Binder edits against a putative LAGLIDADG homing endonuclease

The target is a putative LAGLIDADG homing endonuclease from Trebouxiophyceae: MPRQPNRVSVTREQKEILLGILLGDAHMEVAPDGKSARLKIEQSVRKQAYVEHLHHVFQDWFPGKIVPASHSNNLKFSTKYSSSLLFYHTQFYGEKGRCVPRWMEHSFTARSLTYLFMDDGGIKSKSSKGVYINLYGLERKEQEFLCQILRRKFELQAKVVRDRHYYRIYISGHSYDVLVALLDPYILPSVRYKIPAPRKEAARKKPFKEDSTEEKQGLWSEQARLDEITELPKR

The starting minibinder is: GDKELQRILRPILAAFLDEELGEVNVDIEDVFQEFLRRIRKKPKLVKGVLKGDKAAKREVVDIFFEVLMEEMRKKAQ

A model of the two together, with the target as the first chain:
Amino acid sequence: MPRQPNRVSVTREQKEILLGILLGDAHMEVAPDGKSARLKIEQSVRKQAYVEHLHHVFQDWFPGKIVPASHSNNLKFSTKYSSSLLFYHTQFYGEKGRCVPRWMEHSFTARSLTYLFMDDGGIKSKSSKGVYINLYGLERKEQEFLCQILRRKFELQAKVVRDRHYYRIYISGHSYDVLVALLDPYILPSVRYKIPAPRKEAARKKPFKEDSTEEKQGLWSEQARLDEITELPKR
Amino acid sequence: GDKELQRILRPILAAFLDEELGEVNVDIEDVFQEFLRRIRKKPKLVKGVLKGDKAAKREVVDIFFEVLMEEMRKKAQ
Repeated sequence: MPRQPNRVSVTREQKEILLGILLGDAHMEVAPDGKSARLKIEQSVRKQAYVEHLHHVFQDWFPGKIVPASHSNNLKFSTKYSSSLLFYHTQFYGEKGRCVPRWMEHSFTARSLTYLFMDDGGIKSKSSKGVYINLYGLERKEQEFLCQILRRKFELQAKVVRDRHYYRIYISGHSYDVLVALLDPYILPSVRYKIPAPRKEAARKKPFKEDSTEEKQGLWSEQARLDEITELPKR
Repeated sequence: GDKELQRILRPILAAFLDEELGEVNVDIEDVFQEFLRRIRKKPKLVKGVLKGDKAAKREVVDIFFEVLMEEMRKKAQ
């Protein structure tokens, strides 16, 4: 089966990033006619550098200007609708919301993991090398499949754990060195605070004000995301 | 029916191949024919594809991926 010569495709970098952020904070919206989709990005103003980075990454898809969100302390932008992006909506949005396509085990890379981590990653505690990936928009079974990918492809000690009414992925501190090696090539300097300090000395040099703020801001971001979901059609 | 099924499936799978698997060391048409052989045994899935059901379109990509990985593993041995 030959390639379709007239099809516009994402670059490899854009694809790897999409596979991370579509499990994280990014949203796909289908056009009214059902034949195209657009990528929508919304993040806290504290992540302005990250939003600007994503805007640049997807510039070939003609994003609008980065603008403030009207109901939160967030920045947002959207690409134009494209029929080429519809594939990603079809693959990541099931009847019960977001899902993890089976082909992700092949296609999900360290870059993909890094962008997922920059979206939803966080330190377990100031004294731990463990991390969470806060994936409350994914059903438990989808998170279990993602954990299998993390274990099989990256040799990370990952498991699904309960967080009150939600589930999230825990990556054990025993995997710290492996995790850092996977993230370091791709993580933005402005988001490095999400990686636990390697030792007590590193933790003492890095103020934990951001960690506390990020956890409280995480609740705020969840509220903004819930408001966005309420205004968007259910999938 | 088989012509209509292939007409719907080829663009979906071409999109998948363009996005995920640049160069592959297998004959893609042979993979597609084995994939067709498998999905023809799944009449509910075929019906869903013909109706444009999103879940069916997702499942066919998963099945095609499985066939592709099987063929790639055989070549690696």

Every structure and outcome here is computed rather than measured.

Is the binder likely to gain or lose affinity on changing arginine 10 to leucine and phenylalanine 65 to threonine?

Prediction: Likely to lose it. The binder's Phe65, on helix 4, rests against the target's Arg102, Trp103 and His106, while its Arg10 has no steady contact. The variant cannot be placed reliably, perhaps because threonine is too small to cover that patch.

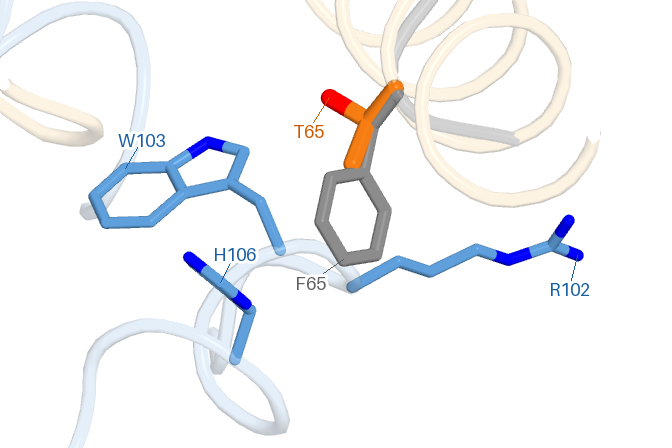
Phenylalanine 65 (gray) to threonine (orange), overlaid on the earlier pose, with target Arg102, Trp103 and His106 (blue). In every panel, a dashed line is a polar contact in that particular model; the description keeps to bonds found in a majority of the models.

Would changing arginine 10 to threonine, glutamate 19 to tyrosine, phenylalanine 65 to asparagine and glutamate 66 to arginine let the binder outcompete the starting design?

Prediction: No, plausibly it would lose. Besides the ring at 65, the edits remove Glu19 and Glu66, which form salt bridges with target Arg7 and Arg102, respectively. No dependable pose emerges, and the effects cannot be separated.

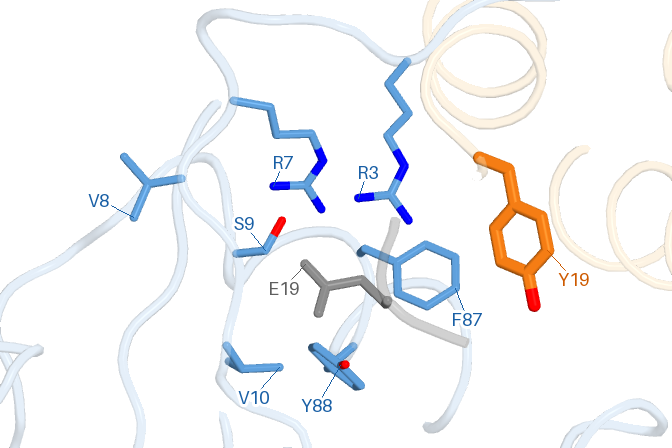
Glutamate 19 to tyrosine, overlaid on the earlier pose near target Arg7, Phe87 and Tyr88.

Does changing leucine 21 to valine and phenylalanine 65 to lysine compromise recognition of the target?

Prediction: Yes, recognition suffers. Both original side chains lie against target His106. The new arrangement is uncertain, but a shorter valine and a charged lysine probably weaken this nonpolar packing.

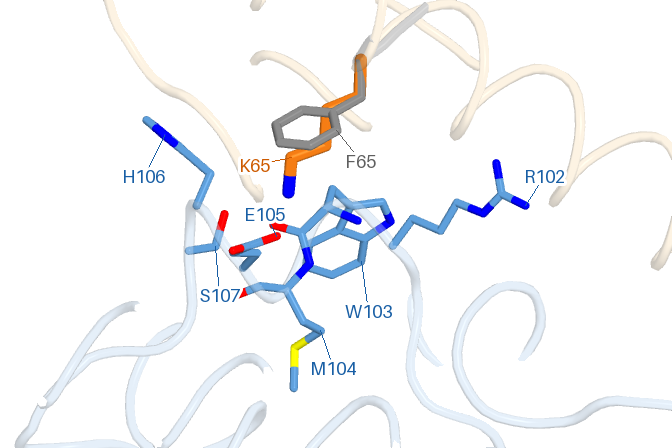
Phenylalanine 65 to lysine, overlaid on the earlier pose near target Arg102, Trp103 and His106.

Does changing arginine 58 to serine and methionine 69 to asparagine improve binding?

Prediction: No, it binds worse. On binder helix 4, Arg58 hydrogen-bonds to the target backbone at Thr90 and Tyr93, and Met69 meets target His106. The shorter replacements may not reach these partners, though the modelled placement is too uncertain to tell.

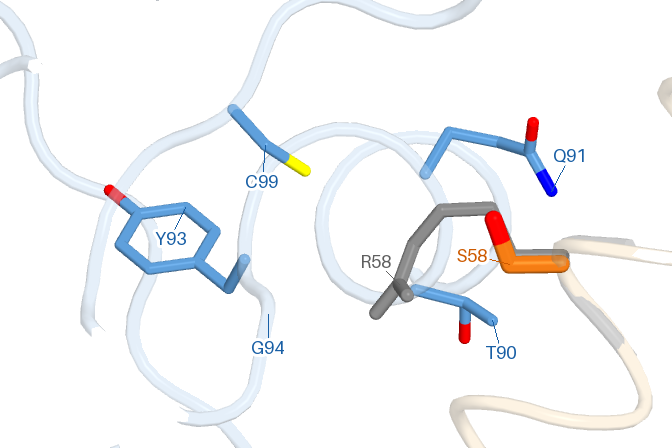
Arginine 58 to serine, overlaid on the earlier pose near target Thr90, Tyr93 and Cys99.

Is affinity likely to rise or fall with alanine 15 to proline and arginine 58 to glutamate?

Prediction: Likely to fall. The variant has no convincing pose. Glutamate cannot donate arginine's hydrogen bonds to the target backbone, and proline may distort helix 1 where Ala15 grazes target Phe87.

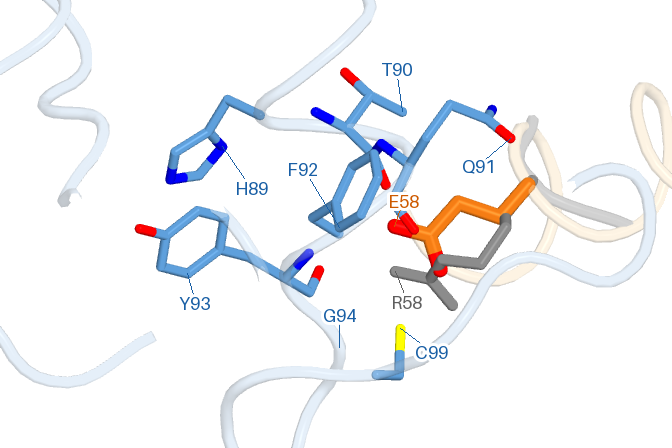
Arginine 58 to glutamate, overlaid on the earlier pose near target Thr90, Gln91 and Tyr93.

Would a variant with phenylalanine 65 to asparagine and glutamate 66 to aspartate outcompete the starting design?

Prediction: No, plausibly it would lose. Asparagine lacks the broad ring that meets target Trp103 and His106, and aspartate keeps the charge but has less reach toward target Arg102. Without a reliable pose, both explanations remain tentative.

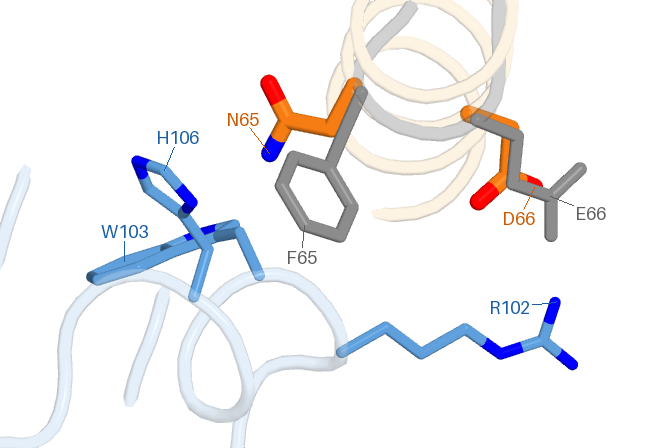
Phenylalanine 65 to asparagine and glutamate 66 to aspartate, overlaid on the earlier pose near target Arg102, Trp103 and His106.

Does changing alanine 14 to glutamate and glutamate 19 to leucine compromise recognition?

Prediction: No, recognition improves, and both edits carry forward. Position 19, on helix 1, trades its salt bridge with target Arg7 for packing against target Val10, Phe87 and Tyr88. Covering this hydrophobic patch probably outweighs the lost charge pair. Position 14 has no steady contact before or after.

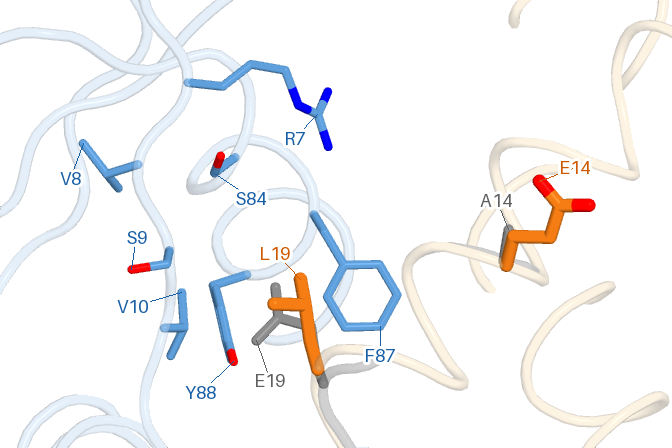
Glutamate 19 to leucine and alanine 14 to glutamate, with target Arg7, Val10, Phe87 and Tyr88.

Does changing glutamate 20 to glycine and lysine 57 to glutamine make the best design so far bind better?

Prediction: Yes, binding goes up greatly, and both edits are kept. Glu20 leans on target Lys15, whereas Gly20 hydrogen-bonds through its backbone to target Ser107. The binder's Leu19 also gains a backbone hydrogen bond to target Tyr88, although its Lys54 loses hold of target Tyr93. Removing the side chain may let helix 1 settle closer. Position 57 only brushes target Thr90 and Gln91 either way.

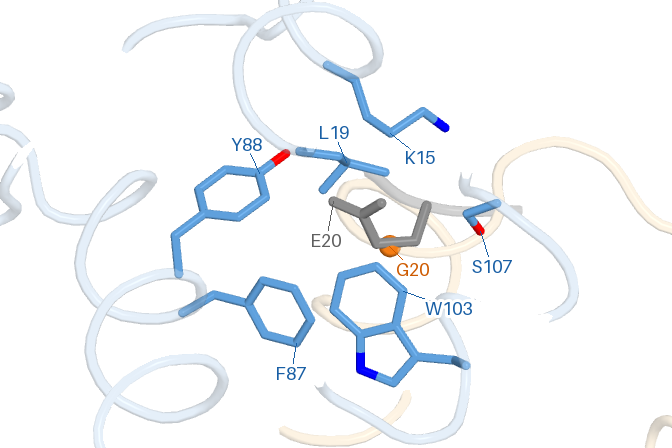
Glutamate 20 to glycine, with target Lys15, Tyr88, Trp103 and Ser107.

Is the binder likely to gain or lose affinity with lysine 54 to glutamate and arginine 58 to isoleucine?

Prediction: Likely to lose a great deal. Both original residues press against target Thr90, while their replacements merely skim the surface. Isoleucine's side chain also cannot hydrogen-bond to the target backbone at Thr90 and Tyr93, which probably costs helix 4 an anchor.

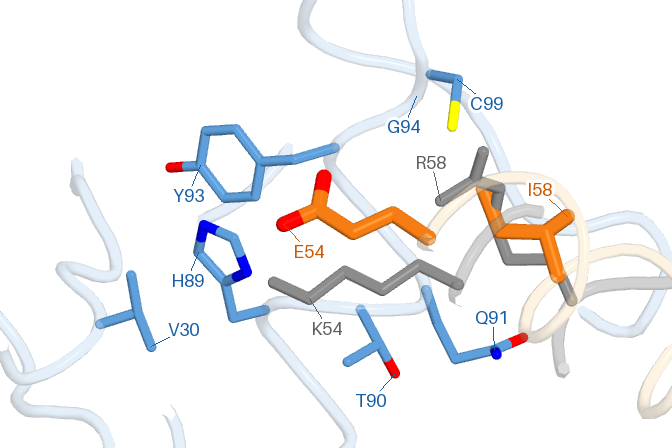
Arginine 58 to isoleucine and lysine 54 to glutamate, with target His89, Thr90 and Tyr93.

Would a variant with alanine 15 to proline and arginine 58 to glutamine outcompete the best design so far?

Prediction: No, plausibly it would lose by a wide margin. Its position on the target is unresolved. Glutamine can donate hydrogen bonds but lacks arginine's reach and charge, and proline may again disturb helix 1. Either could be responsible.

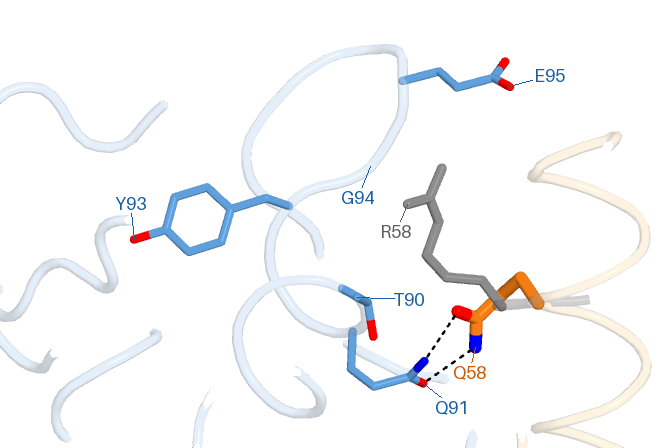
Arginine 58 to glutamine, with target Thr90, Gln91 and Tyr93.

Is recognition compromised by glutamine 57 to arginine, aspartate 62 to leucine, phenylalanine 65 to tyrosine and methionine 72 to glutamine?

Prediction: Yes, severely. Leu62 still meets target Arg102 but offers no complementary charge. Tyr65 gains a hydrogen bond to target His106 and leaves Arg102, position 72 loses its faint touch on that histidine, and position 57 stays marginal. The binder's Leu19 also loses target Val10 and its hydrogen bond to target Tyr88, suggesting that the fit shifts across the interface.

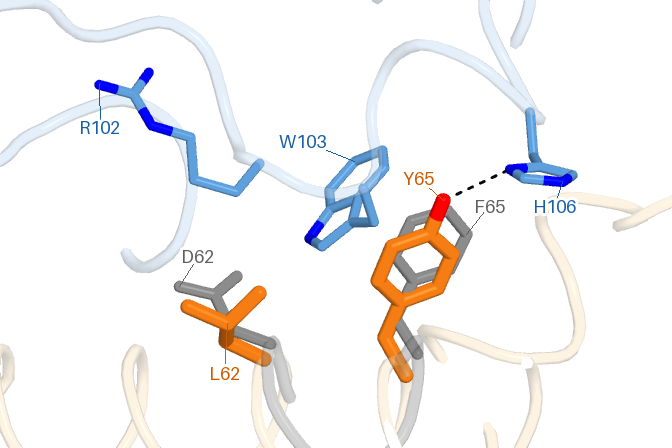
Phenylalanine 65 to tyrosine and aspartate 62 to leucine, with target Arg102, Trp103 and His106.

Does changing valine 61 to serine and aspartate 62 to tyrosine improve binding?

Prediction: No, it binds much worse. Ser61 replaces packing against target Gln91 with a hydrogen bond, and Tyr62 adds a hydrogen bond to the backbone of target Arg102 and contact with target Trp103. These gains do not explain the result. The cost may lie on helix 1, where Leu19 moves from the target's Val10 and Tyr88 toward its Lys15.

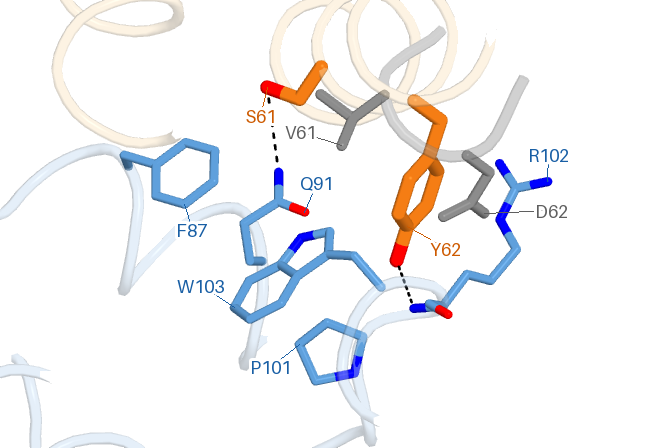
Aspartate 62 to tyrosine and valine 61 to serine, with target Gln91, Arg102 and Trp103.

Is affinity likely to rise or fall with aspartate 18 to glutamate, leucine 19 to phenylalanine, phenylalanine 35 to serine and phenylalanine 65 to tyrosine?

Prediction: Likely to rise, and all four edits carry forward. Phe19 keeps leucine's contacts with target Val10, Ser84, Phe87 and Tyr88 and adds Ser9, while the backbone of binder Gly20 gains a hydrogen bond to target Lys15. Tyr65 retains phenylalanine's partners, position 18 stays peripheral, and position 35 on helix 2 has no steady contact. The larger side chain at 19 may fill its patch better, though its effect is not isolated.

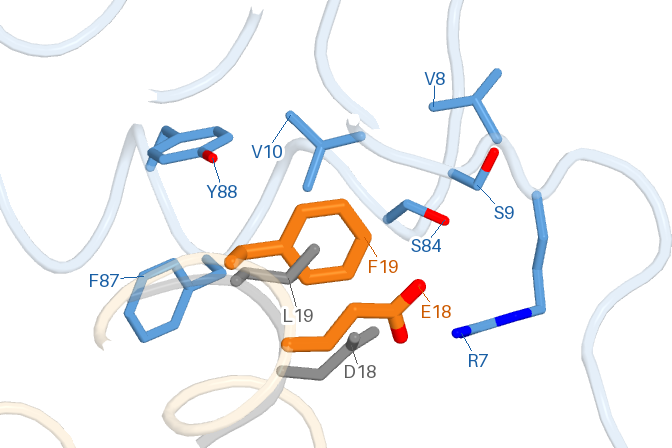
Leucine 19 to phenylalanine and aspartate 18 to glutamate, with target Ser9, Val10, Phe87 and Tyr88.

Would a variant with phenylalanine 16 to histidine, phenylalanine 19 to alanine, leucine 21 to phenylalanine and lysine 54 to phenylalanine outcompete the best design so far?

Prediction: No, plausibly it would lose. Ala19 keeps only target Phe87 and Tyr88, and binder positions 20 and 21 lose their backbone hydrogen bonds to target Lys15. His16 still meets target Phe87 and Trp103. Phe54 spreads beyond target Thr90 onto Val30, Leu86 and His89, apparently too little to offset the losses on helix 1.

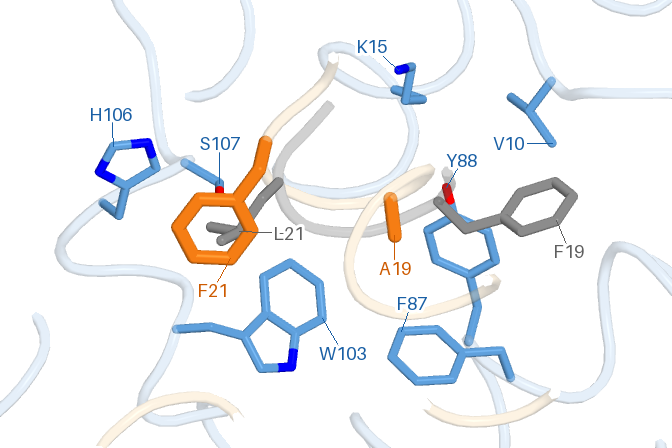
Phenylalanine 19 to alanine and leucine 21 to phenylalanine, with target Lys15, Phe87, Tyr88 and His106.

Does changing phenylalanine 19 to glutamate and glycine 20 to glutamate compromise recognition?

Prediction: Yes, severely. Glu19 gives up target Ser9, Val10 and Ser84 and sets a charge against the rings of target Phe87 and Tyr88. Glu20 still hydrogen-bonds to target Lys15 and Ser107, but binder Leu21 loses its bond to that lysine. Charge in a hydrophobic patch and added bulk at 20 are both plausible causes.

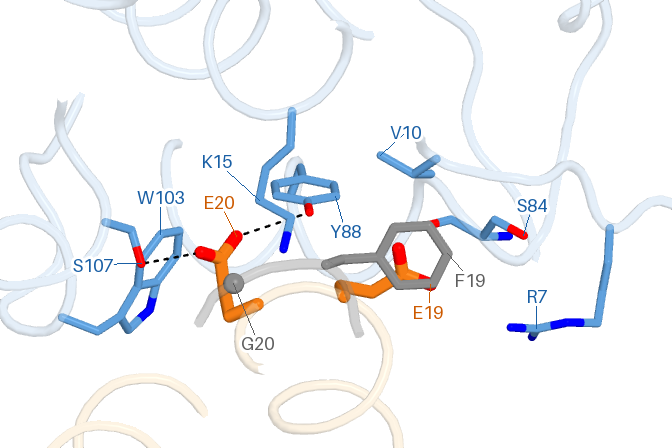
Phenylalanine 19 and glycine 20 to glutamate, with target Val10, Lys15, Tyr88 and Ser107.

The best design overall carries Glu14, Glu18, Phe19, Gly20, Ser35, Gln57 and Tyr65, has a confidently modelled interface, and is predicted to bind far better than the start: GDKELQRILRPILEAFLEFGLGEVNVDIEDVFQESLRRIRKKPKLVKGVLKGDKAAQREVVDIFYEVLMEEMRKKAQ

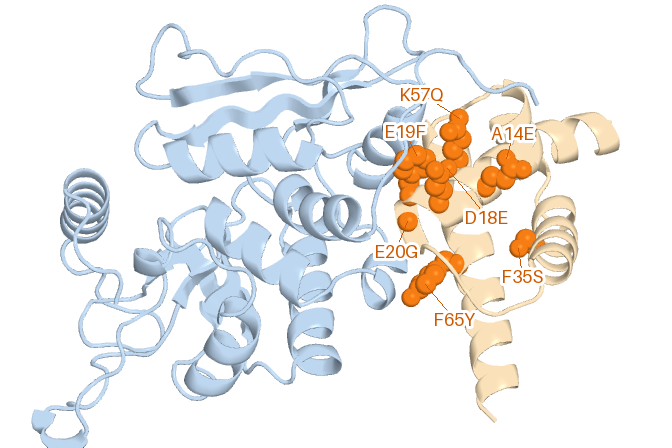
The final complex, with the target pale blue, the binder pale orange and side chains that differ from the start as orange spheres.

On binder helix 1, the predictions favor a large hydrophobic residue at 19 against target Val10, Phe87 and Tyr88, supported by Phe16 against target Phe87 and Trp103. They favor glycine at 20, in a stretch whose backbone hydrogen-bonds to target Lys15, Tyr88 and Ser107.

On helix 4, they favor arginine at 58 for the target backbone at Thr90 and Tyr93, and phenylalanine or tyrosine at 65 for target Arg102, Trp103 and His106. The binder's Val61 and Asp62 remain against target Gln91 and Arg102, and its nonpolar Leu21, Met69 and Met72 meet target His106.

Because the edits come in groups, individual effects are inferred. With that caution, the predictions argue against glutamate at 19 or 20, alanine at 19, proline at 15, replacing Arg58, losing the ring at 65, and bulky uncharged residues at 62, even where they add local contacts.